User: A histidine sits in a loop of the target, on a surface it shares with tyrosines, valines and acidic residues. The target is a MOSC domain-containing protein from Intrasporangiaceae, possibly a single domain of it, and the binder is a nanobody.

Target: MNATVSSLYIYPDSDSPGQELDSVDVTPSGPEGNRSKKHAVHLVSVDDYVATHPKANIVLDMDASVLARLVGEVVRLGDCTLRVTQSPSQCAGVYAEVVTPGSIAVDDELQVATA

Starting binder: DVQLVESGGGLVQPGGSLRLSCAASGFTFSKYNMSWFRQAPGKEREFIGAILGRLGRTYYAVSEKGRFTISRDNSKNTLYLQMNSLRPEDTAVYYCAAKKSIRFLLDPRAYDYWGQGTLVTVSS

In silico complex, binder last:
């Protein structure tokens, strides 16, 4: 899969416009500096990000339908491994939990892990 | 030194077509997102559409959907706007703009570089 990280964001609080980063350390609870949330990581396609600007952490250069099909999969971005868990009911993208903490940077390639 | 230079503006009859060009220099064109804006007399600068540098994906303002086509030629460092079915309401100064981030594509205040504009007049 040739999808890459287009941009990275953290949202320190719910009223913050957020911070765009070149790289971020992802802890077991989510991107460092992000507010506490039930879902540790929020990923979104570039198309959906431009359309609605959801408060997502990771913007990926892939089709939204392809991203949605990753629900149930484990993916690697840089040093970080994420389990894609579900689509949100009220916003675009997918949620994930952290399997292996690590750093993610812009231009990192998304890899689907096989068992 | 960064330069964006628009060309191709002019007088055209309603229902006609124009193709605008924006020649870019002084930055790595293929890494920048490029957009077209326009400004009619007495109005704020209005987003027309954008074309992303890495993916070549395009985004258009809802109001112009279907009439305008944005393209780019990275080998010539040139952005294009094809305008069809022109109406008097399309009369404006047309600007190209560049930004590196995909964030806030619709906000003219978020753009790094601007051209000086080219006038399009749609009139009988």
């Amino acid at each position: 899969m040739n999808a890459t990280v287009s941009s990275l964001y953290i949202y320190p609080d719910s009223d913050s416009p957020g911070q765009e980063l070149d790289s971020v350390d992802v802890t077991p609870s989510g991107p460092e500096g992000n507010r506490s949330k039930k879902h540790a990581v929020h990923l979104v396609s570039v198309d959906d990000y431009v359309a609605t600007h959801p408060k997502a952490n990771i913007v990926l250069d892939m089709d939204a339908s392809v991203l949605a099909r990753l629900v149930g999969e484990v993916v690697r971005l840089g040093d970080c491994t994420l389990r894609v868990t579900q689509s949100p009911s009220q916003c675009a993208g997918v949620y994930a939990e952290v399997v292996t903490p690590g750093s993610i940077a812009v231009d990192d390639e998304l890899q689907v892990a096989t068992a | 030194d960064v330069q964006l230079v628009e060309s191709g503006g002019g007088l055209v009859q309603p229902g006609g077509s124009l193709r605008l060009s924006c020649a870019a220099s002084g930055f790595t064109f293929s890494k920048y997102n490029m957009s077209w804006f326009r400004q009619a007399p007495g109005k704020e600068r209005e987003f027309i559409g954008a074309i992303l540098g890495r993916l070549g994906r395009t985004y258009y303002a809802v109001s112009e959907k279907g009439r305008f086509t944005i393209s780019r030629d990275n080998s010539k460092n040139t952005l294009y706007l094809q305008m069809n079915s022109l109406r008097p309401e399309d009369t404006a100064v047309y600007y190209c703009a560049a930004k590196k981030s995909i964030r806030f594509l619709l906000d003219p205040r978020a753009y790094d570089y601007w051209g000086q504009g080219t006038l399009v007049t749609v009139s009988s």

How should I read the trials?

Expert: Every structure and every effect on binding here is computed, not measured. Each trial makes a substitution in the parent, the best design so far. Substitutions are always in the binder, and numbering runs sequentially along each chain, without an antibody scheme.

User: The starting binder has no reliable pose, so the contacts of Arg103, in its CDR3 loop, are unknown. Would Arg103→Ile help or hurt the interaction?

Expert: It is predicted to hurt. Isoleucine replaces a long, charged side chain with a branched hydrocarbon, and there is still no dependable pose to explain the loss.

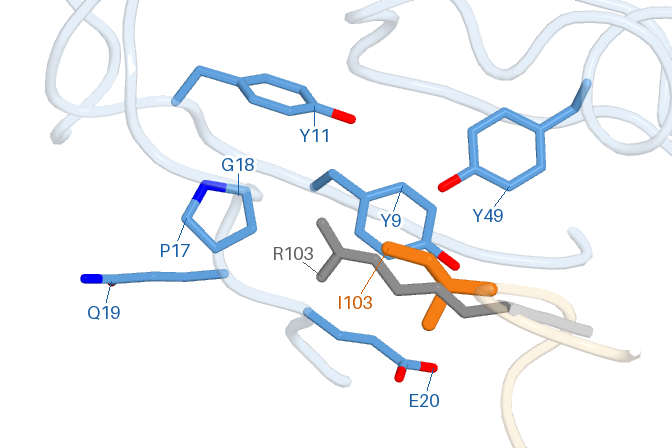
Arg103→Ile, with the old side chain gray, the new one orange, and target residues including Tyr9, Pro17 and Tyr49 blue. Here and below, any dashes link polar atoms that lie close in one sampled model; the text goes by what most predictions agree on, which may be fewer bonds.

User: Its neighbor Ile102 has no assignable contacts either. Does Ile102→Phe leave binding intact?

Expert: No, it impairs predicted binding. Phenylalanine is hydrophobic too, but bulkier, and the binder's placement remains uncertain.

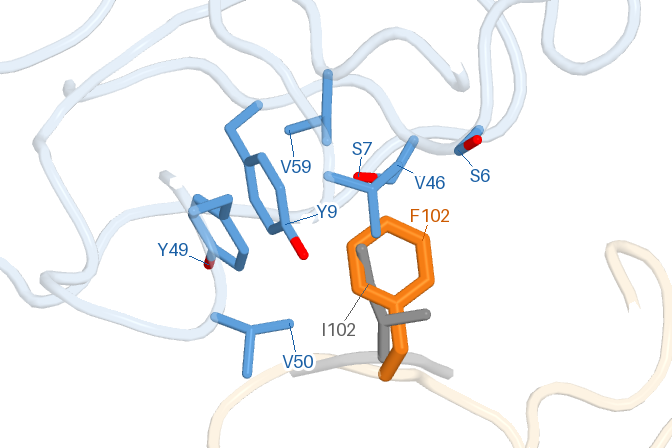
Ile102→Phe, with target Tyr9, Tyr49 and Val59.

User: If the parent acquires Arg103→Phe, which way would binding move?

Expert: Downward, the prediction says. Trading the charge for an aromatic ring leaves the pose unresolved.

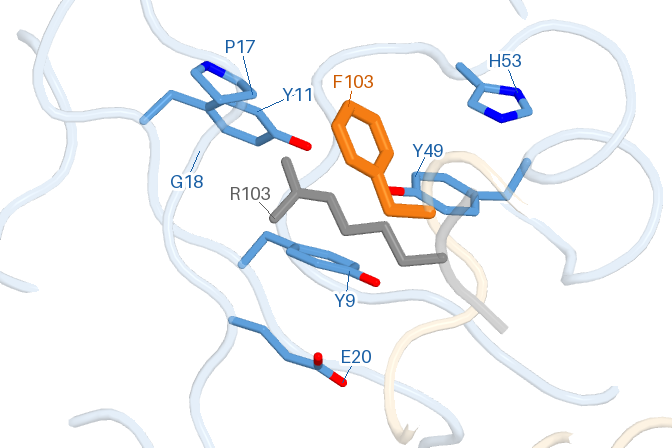
Arg103→Phe, with target Tyr9, Tyr49 and His53.

User: Is binding worse or better with the more polar ring of Arg103→His?

Expert: Worse, as modelled, again without a settled pose. Since isoleucine and phenylalanine also fall short, arginine's reach or charge may matter.

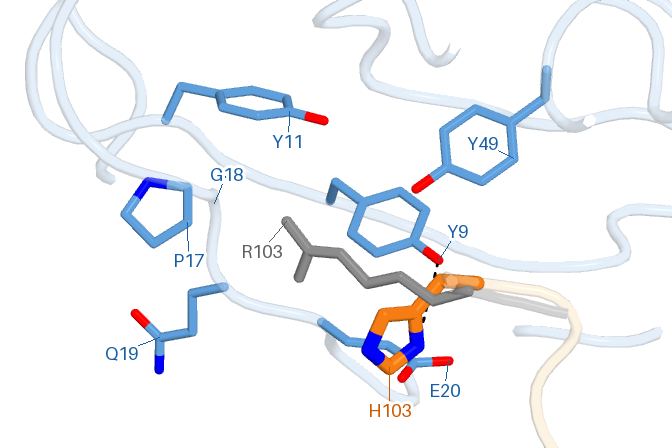
Arg103→His, with target Tyr9, Pro17 and Gly18.

User: Would Ile102→His make the binder better?

Expert: Probably not; it looks worse in the prediction. No contacts can be trusted, though the losses with both phenylalanine and histidine suggest that rings suit this position poorly.

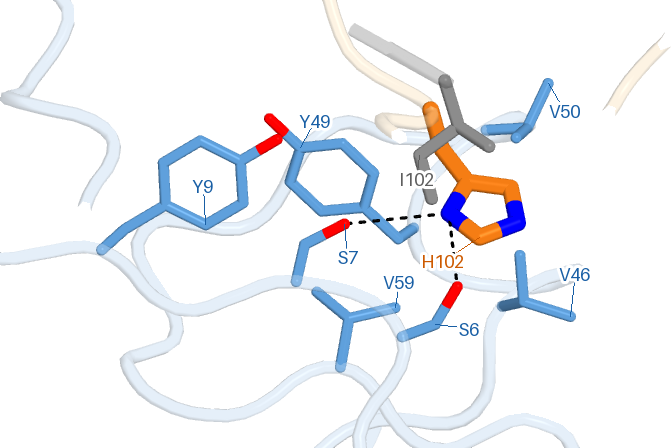
Ile102→His, with target Val46, Tyr49 and Val59.

User: Phe104, also in CDR3, has no known partner. Should Phe104→Tyr be considered a gain-of-binding variant?

Expert: Yes, it gains predicted binding and becomes the parent. A credible pose now appears, with Tyr104 resting against the target's loop histidine, His53, and forming a backbone hydrogen bond with it. The substitution adds only a hydroxyl, and these contacts do not explain why that helps.

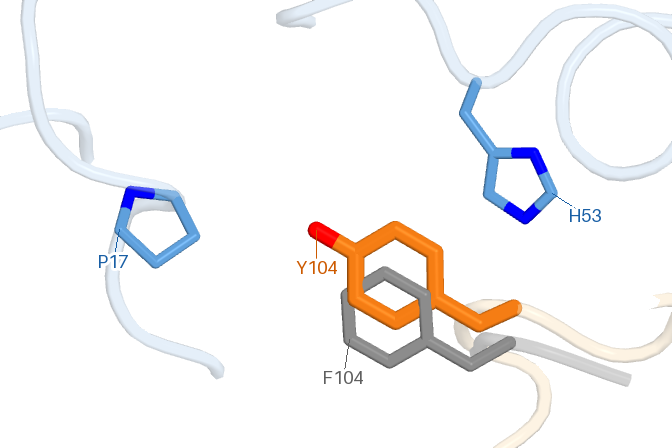
Phe104→Tyr, with target Pro17 and His53.

User: In this parent, Ser101 of CDR3 hydrogen-bonds to target Glu20. Would Ser101→Arg help or hurt?

Expert: It is expected to hurt, and the pose becomes uncertain. Arginine complements glutamate's charge, but it may be too long for a spot where serine already reaches its partner.

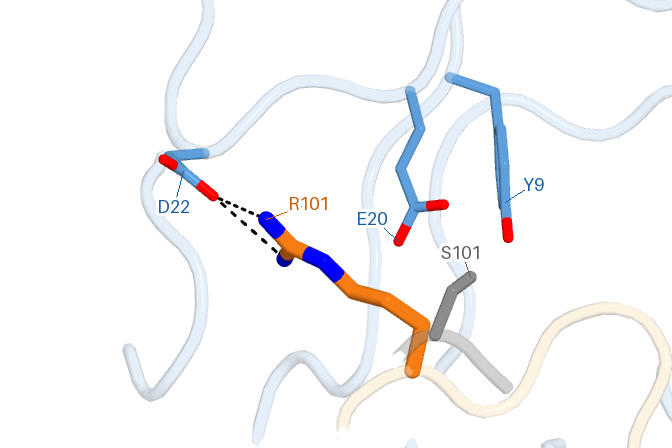
Ser101→Arg, with target Tyr9, Glu20 and Asp22.

User: Ile102 lies against target Tyr49 and Val59. Does binding survive Ile102→Thr intact?

Expert: No, predicted binding falls sharply and the binder loses its defined position. Threonine keeps the branching but is smaller and polar, so it probably covers this hydrophobic patch poorly.

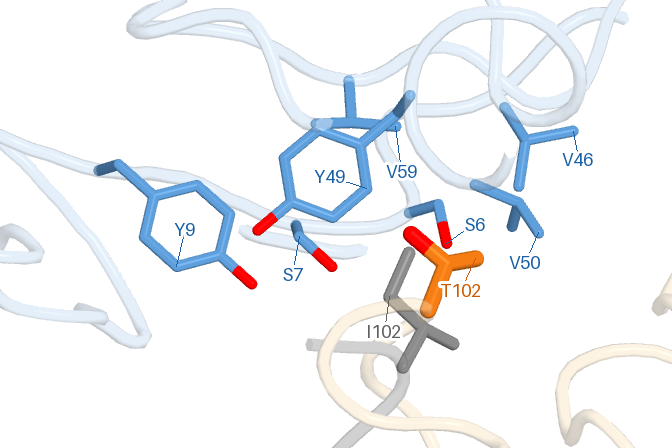
Ile102→Thr, with target Tyr49 and Val59.

User: Arg103 leans on target Tyr9 and hydrogen-bonds to the backbone of Pro17 and Gly18. Where would Arg103→Tyr move binding?

Expert: Far downward, by the prediction, with no reliable pose left. Arginine's flexible chain ends in a group well suited to donating hydrogen bonds to backbone carbonyls, an arrangement that a rigid tyrosine probably cannot reproduce.

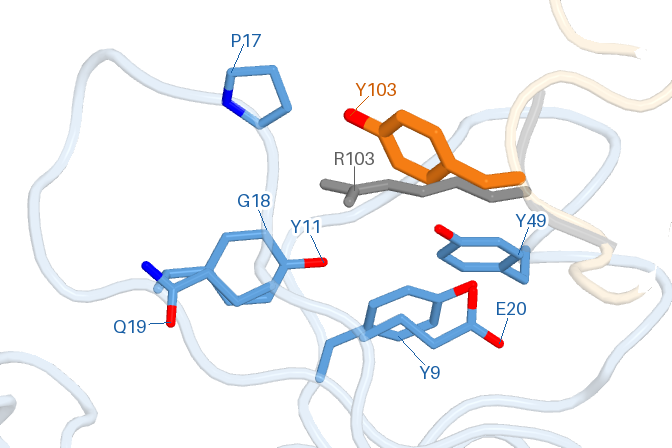
Arg103→Tyr, with target Tyr9, Pro17 and Gly18.

User: In CDR2, Arg57 touches target Asp61 and forms salt bridges with it and Asp63. Is binding worse or better with Arg57→His?

Expert: Far worse, as computed, and the pose is no longer clear. Histidine is shorter and mostly uncharged at neutral pH, which likely makes it a poor partner for this acidic loop.

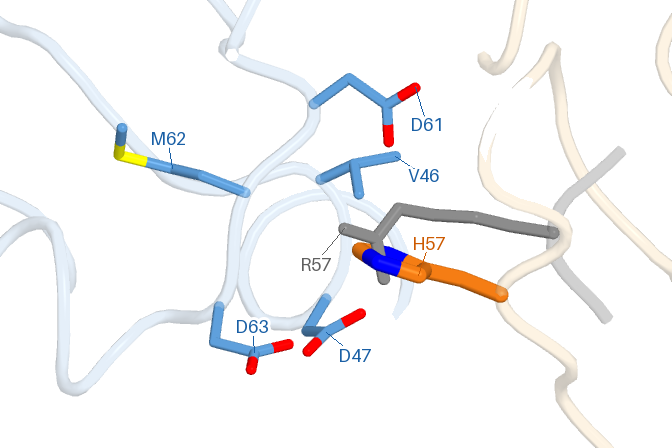
Arg57→His, with target Asp47, Asp61 and Asp63.

User: The binder's Tyr59, also in CDR2, covers Val46, Asp47 and Val50 on a target helix and hydrogen-bonds to Asp47. Would Tyr59→Arg improve the binder?

Expert: Probably not; it is predicted to be much worse, with no trustworthy placement. Tyrosine offers a ring for the valines and a hydroxyl for the aspartate. A positive charge apparently cannot replace that combination.

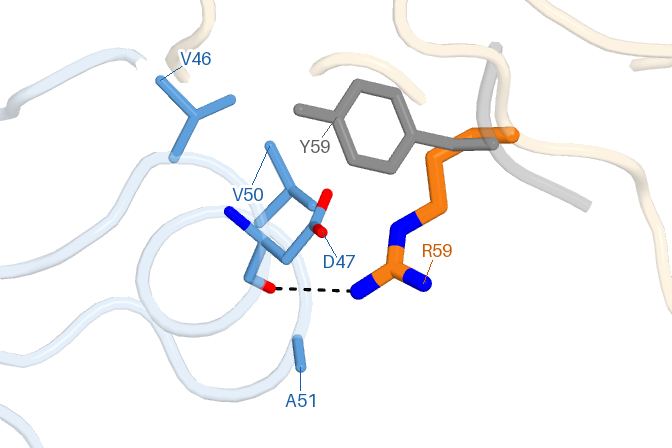
Tyr59→Arg, with target Val46, Asp47 and Val50.

User: Arg103→Ala trims the side chain that reaches target Tyr9, Pro17 and Gly18. Does it count as a gain of binding?

Expert: No, it loses predicted binding, and the pose is unsettled. With small and large replacements both falling behind, the likely cause is the loss of arginine's own interactions more than crowding.

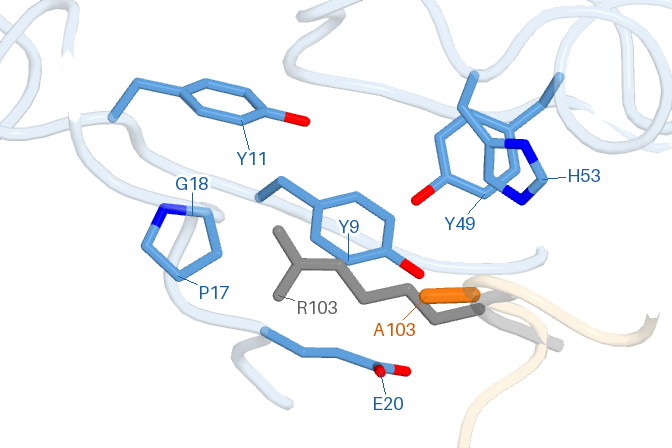
Arg103→Ala, with target Tyr9, Pro17 and Gly18.

User: Leu55 in CDR2 sits against target Asp61. Would Leu55→Gly help or hurt?

Expert: It helps in the prediction, so Gly55 joins Tyr104 in the parent. Glycine only grazes Asp61. Removing a hydrophobic group from beside a carboxylate may be favorable, or glycine's flexibility may let the loop settle better.

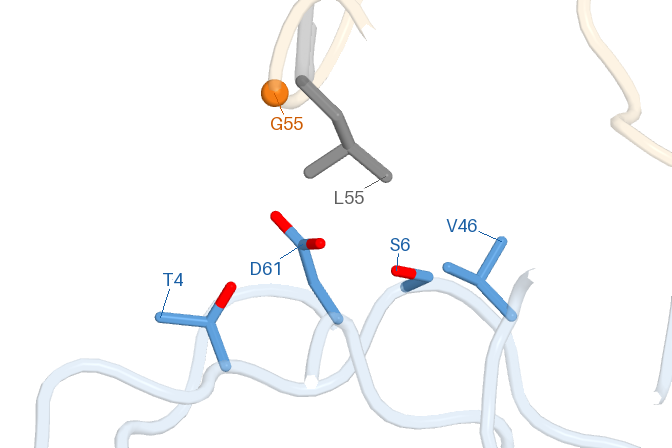
Leu55→Gly, with target Ser6, Val46 and Asp61.

User: Ser101 still hydrogen-bonds to target Glu20. Does Ser101→Asn leave binding intact?

Expert: No, it weakens modelled binding. Asparagine hardly meets Glu20, and the hydrogen bond is gone. Polarity alone seems insufficient without serine's compact geometry.

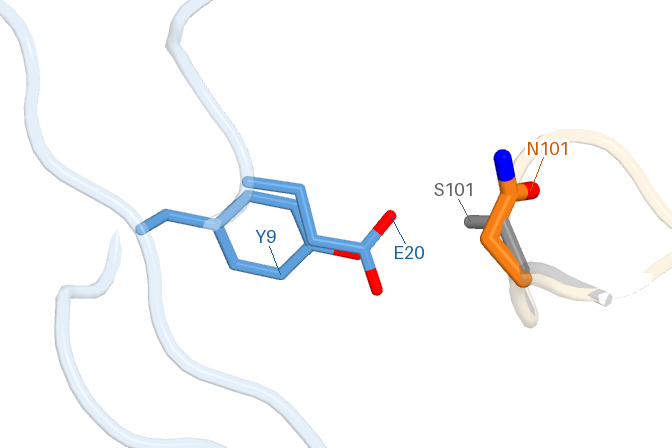
Ser101→Asn, with target Tyr9 and Glu20.

User: Arg57 now rests on target Val46 and forms salt bridges with Asp47, Asp61 and Asp63. If the parent takes on Arg57→Lys, which way does binding go?

Expert: Steeply downward, as predicted. Lysine touches Asp47 and keeps that salt bridge, but loses Val46, Asp61 and Asp63. The charge is unchanged, so arginine's broad guanidinium group probably spans the acidic cluster in a way that neither lysine nor histidine can.

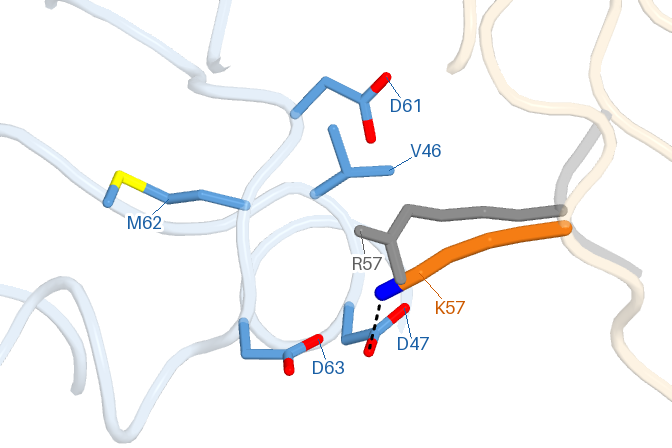
Arg57→Lys, with target Val46, Asp47, Asp61 and Asp63.

User: With Gly55 in place and Ser101 bonded to target Glu20, is binding worse or better with Ser101→Arg?

Expert: Predicted binding is worse in this parent too. This time arginine lies against Glu20 and forms a salt bridge, so the contacts alone do not explain the loss. Fitting a larger residue may cost more than the charge pair returns.

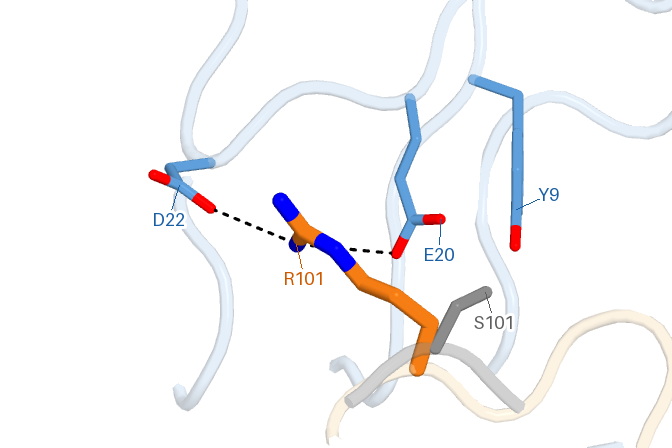
Ser101→Arg, with target Tyr9, Glu20 and Asp22.

User: Tyr104 has its packing and backbone hydrogen bond with target His53. Would Tyr104→Asp make the binder better?

Expert: Probably not; predicted binding looks about the same, and the parent keeps tyrosine. Aspartate retains the backbone bond without the packing. Meanwhile, the binder's Arg103 gains a hydrogen bond to the backbone of target Gly18 and loses its hydrogen bond and packing with Tyr49. The ring at 104 thus seems dispensable in this parent.

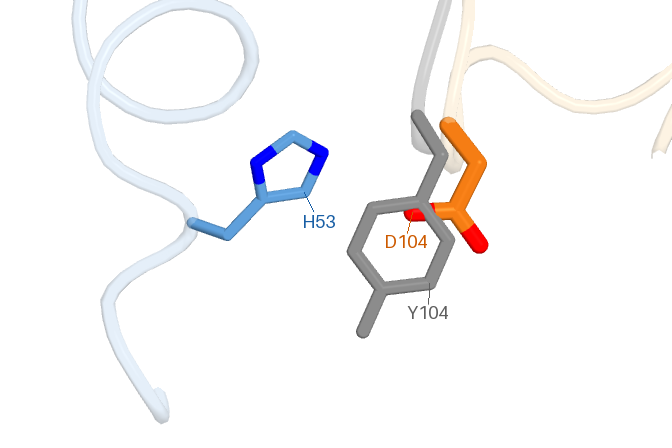
Tyr104→Asp, with target His53.

User: Leu106 in CDR3 makes no lasting contact with the target. Should Leu106→Phe be considered a gain-of-binding variant?

Expert: Yes, it gains computed binding and is carried forward. Phe106 settles against target Val50. The larger ring probably reaches hydrophobic surface on the helix that leucine misses.

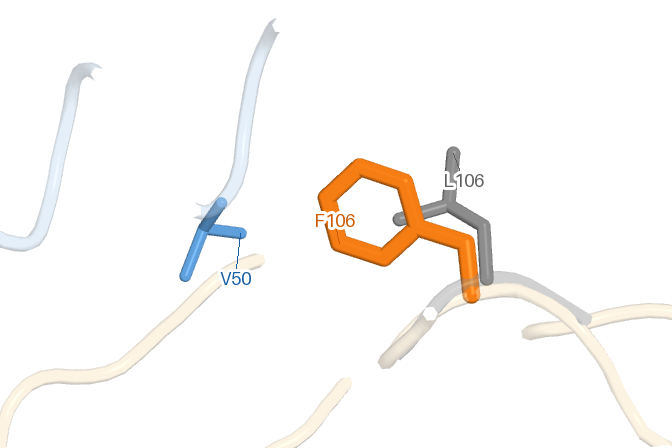
Leu106→Phe, with target Val50.

User: With Phe106 on target Val50, would Phe106→Val help or hurt?

Expert: It is predicted to hurt, so phenylalanine stays. Valine, like leucine, has no consistent contact with the target, which suggests that this position needs reach as well as hydrophobicity.

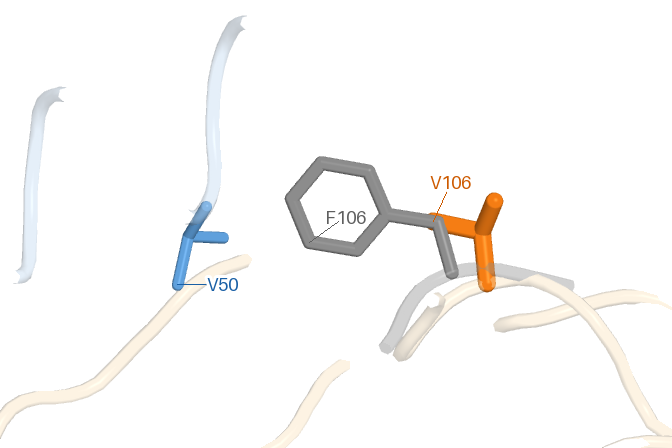
Phe106→Val, with target Val50.

User: Which design is best overall?

Expert: The one carrying Leu55→Gly/Phe104→Tyr/Leu106→Phe. It is predicted to bind far better than the start, with moderate confidence in the modelled interface.

Final binder: DVQLVESGGGLVQPGGSLRLSCAASGFTFSKYNMSWFRQAPGKEREFIGAILGRGGRTYYAVSEKGRFTISRDNSKNTLYLQMNSLRPEDTAVYYCAAKKSIRYLFDPRAYDYWGQGTLVTVSS

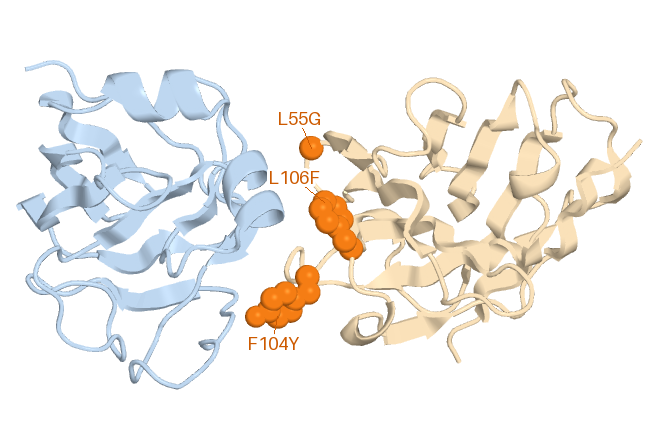
The whole final complex, with the target pale blue, the binder pale orange and the side chains that differ from the start as orange spheres.

User: What does this target want from a binder?

Expert: In CDR2, the predictions favor arginine at 57 to span target Asp47, Asp61 and Asp63, and tyrosine at 59 to meet both Asp47 and Val50. They prefer glycine to leucine at 55. The binder's Arg54 also touches target Val106 and forms a salt bridge with Asp107, though no trial tests it.

In CDR3, they favor a small serine at 101 for target Glu20, a hydrophobic isoleucine at 102 against Tyr49, and arginine at 103 to reach Tyr9, Tyr49 and the Pro17 backbone. Position 104 makes a backbone hydrogen bond with target His53; tyrosine outperforms phenylalanine there, and aspartate roughly matches tyrosine. Phenylalanine at 106 joins the binder's untested Leu105 on target Val50.

The predictions argue against lysine or histidine at 57, larger residues at 101, rings or threonine at 102, every replacement tried at 103, and smaller aliphatic residues at 106. They also discourage adding arginine merely because an acidic residue is near: at both 59 and 101, the neutral side chain with a well-placed hydroxyl does better.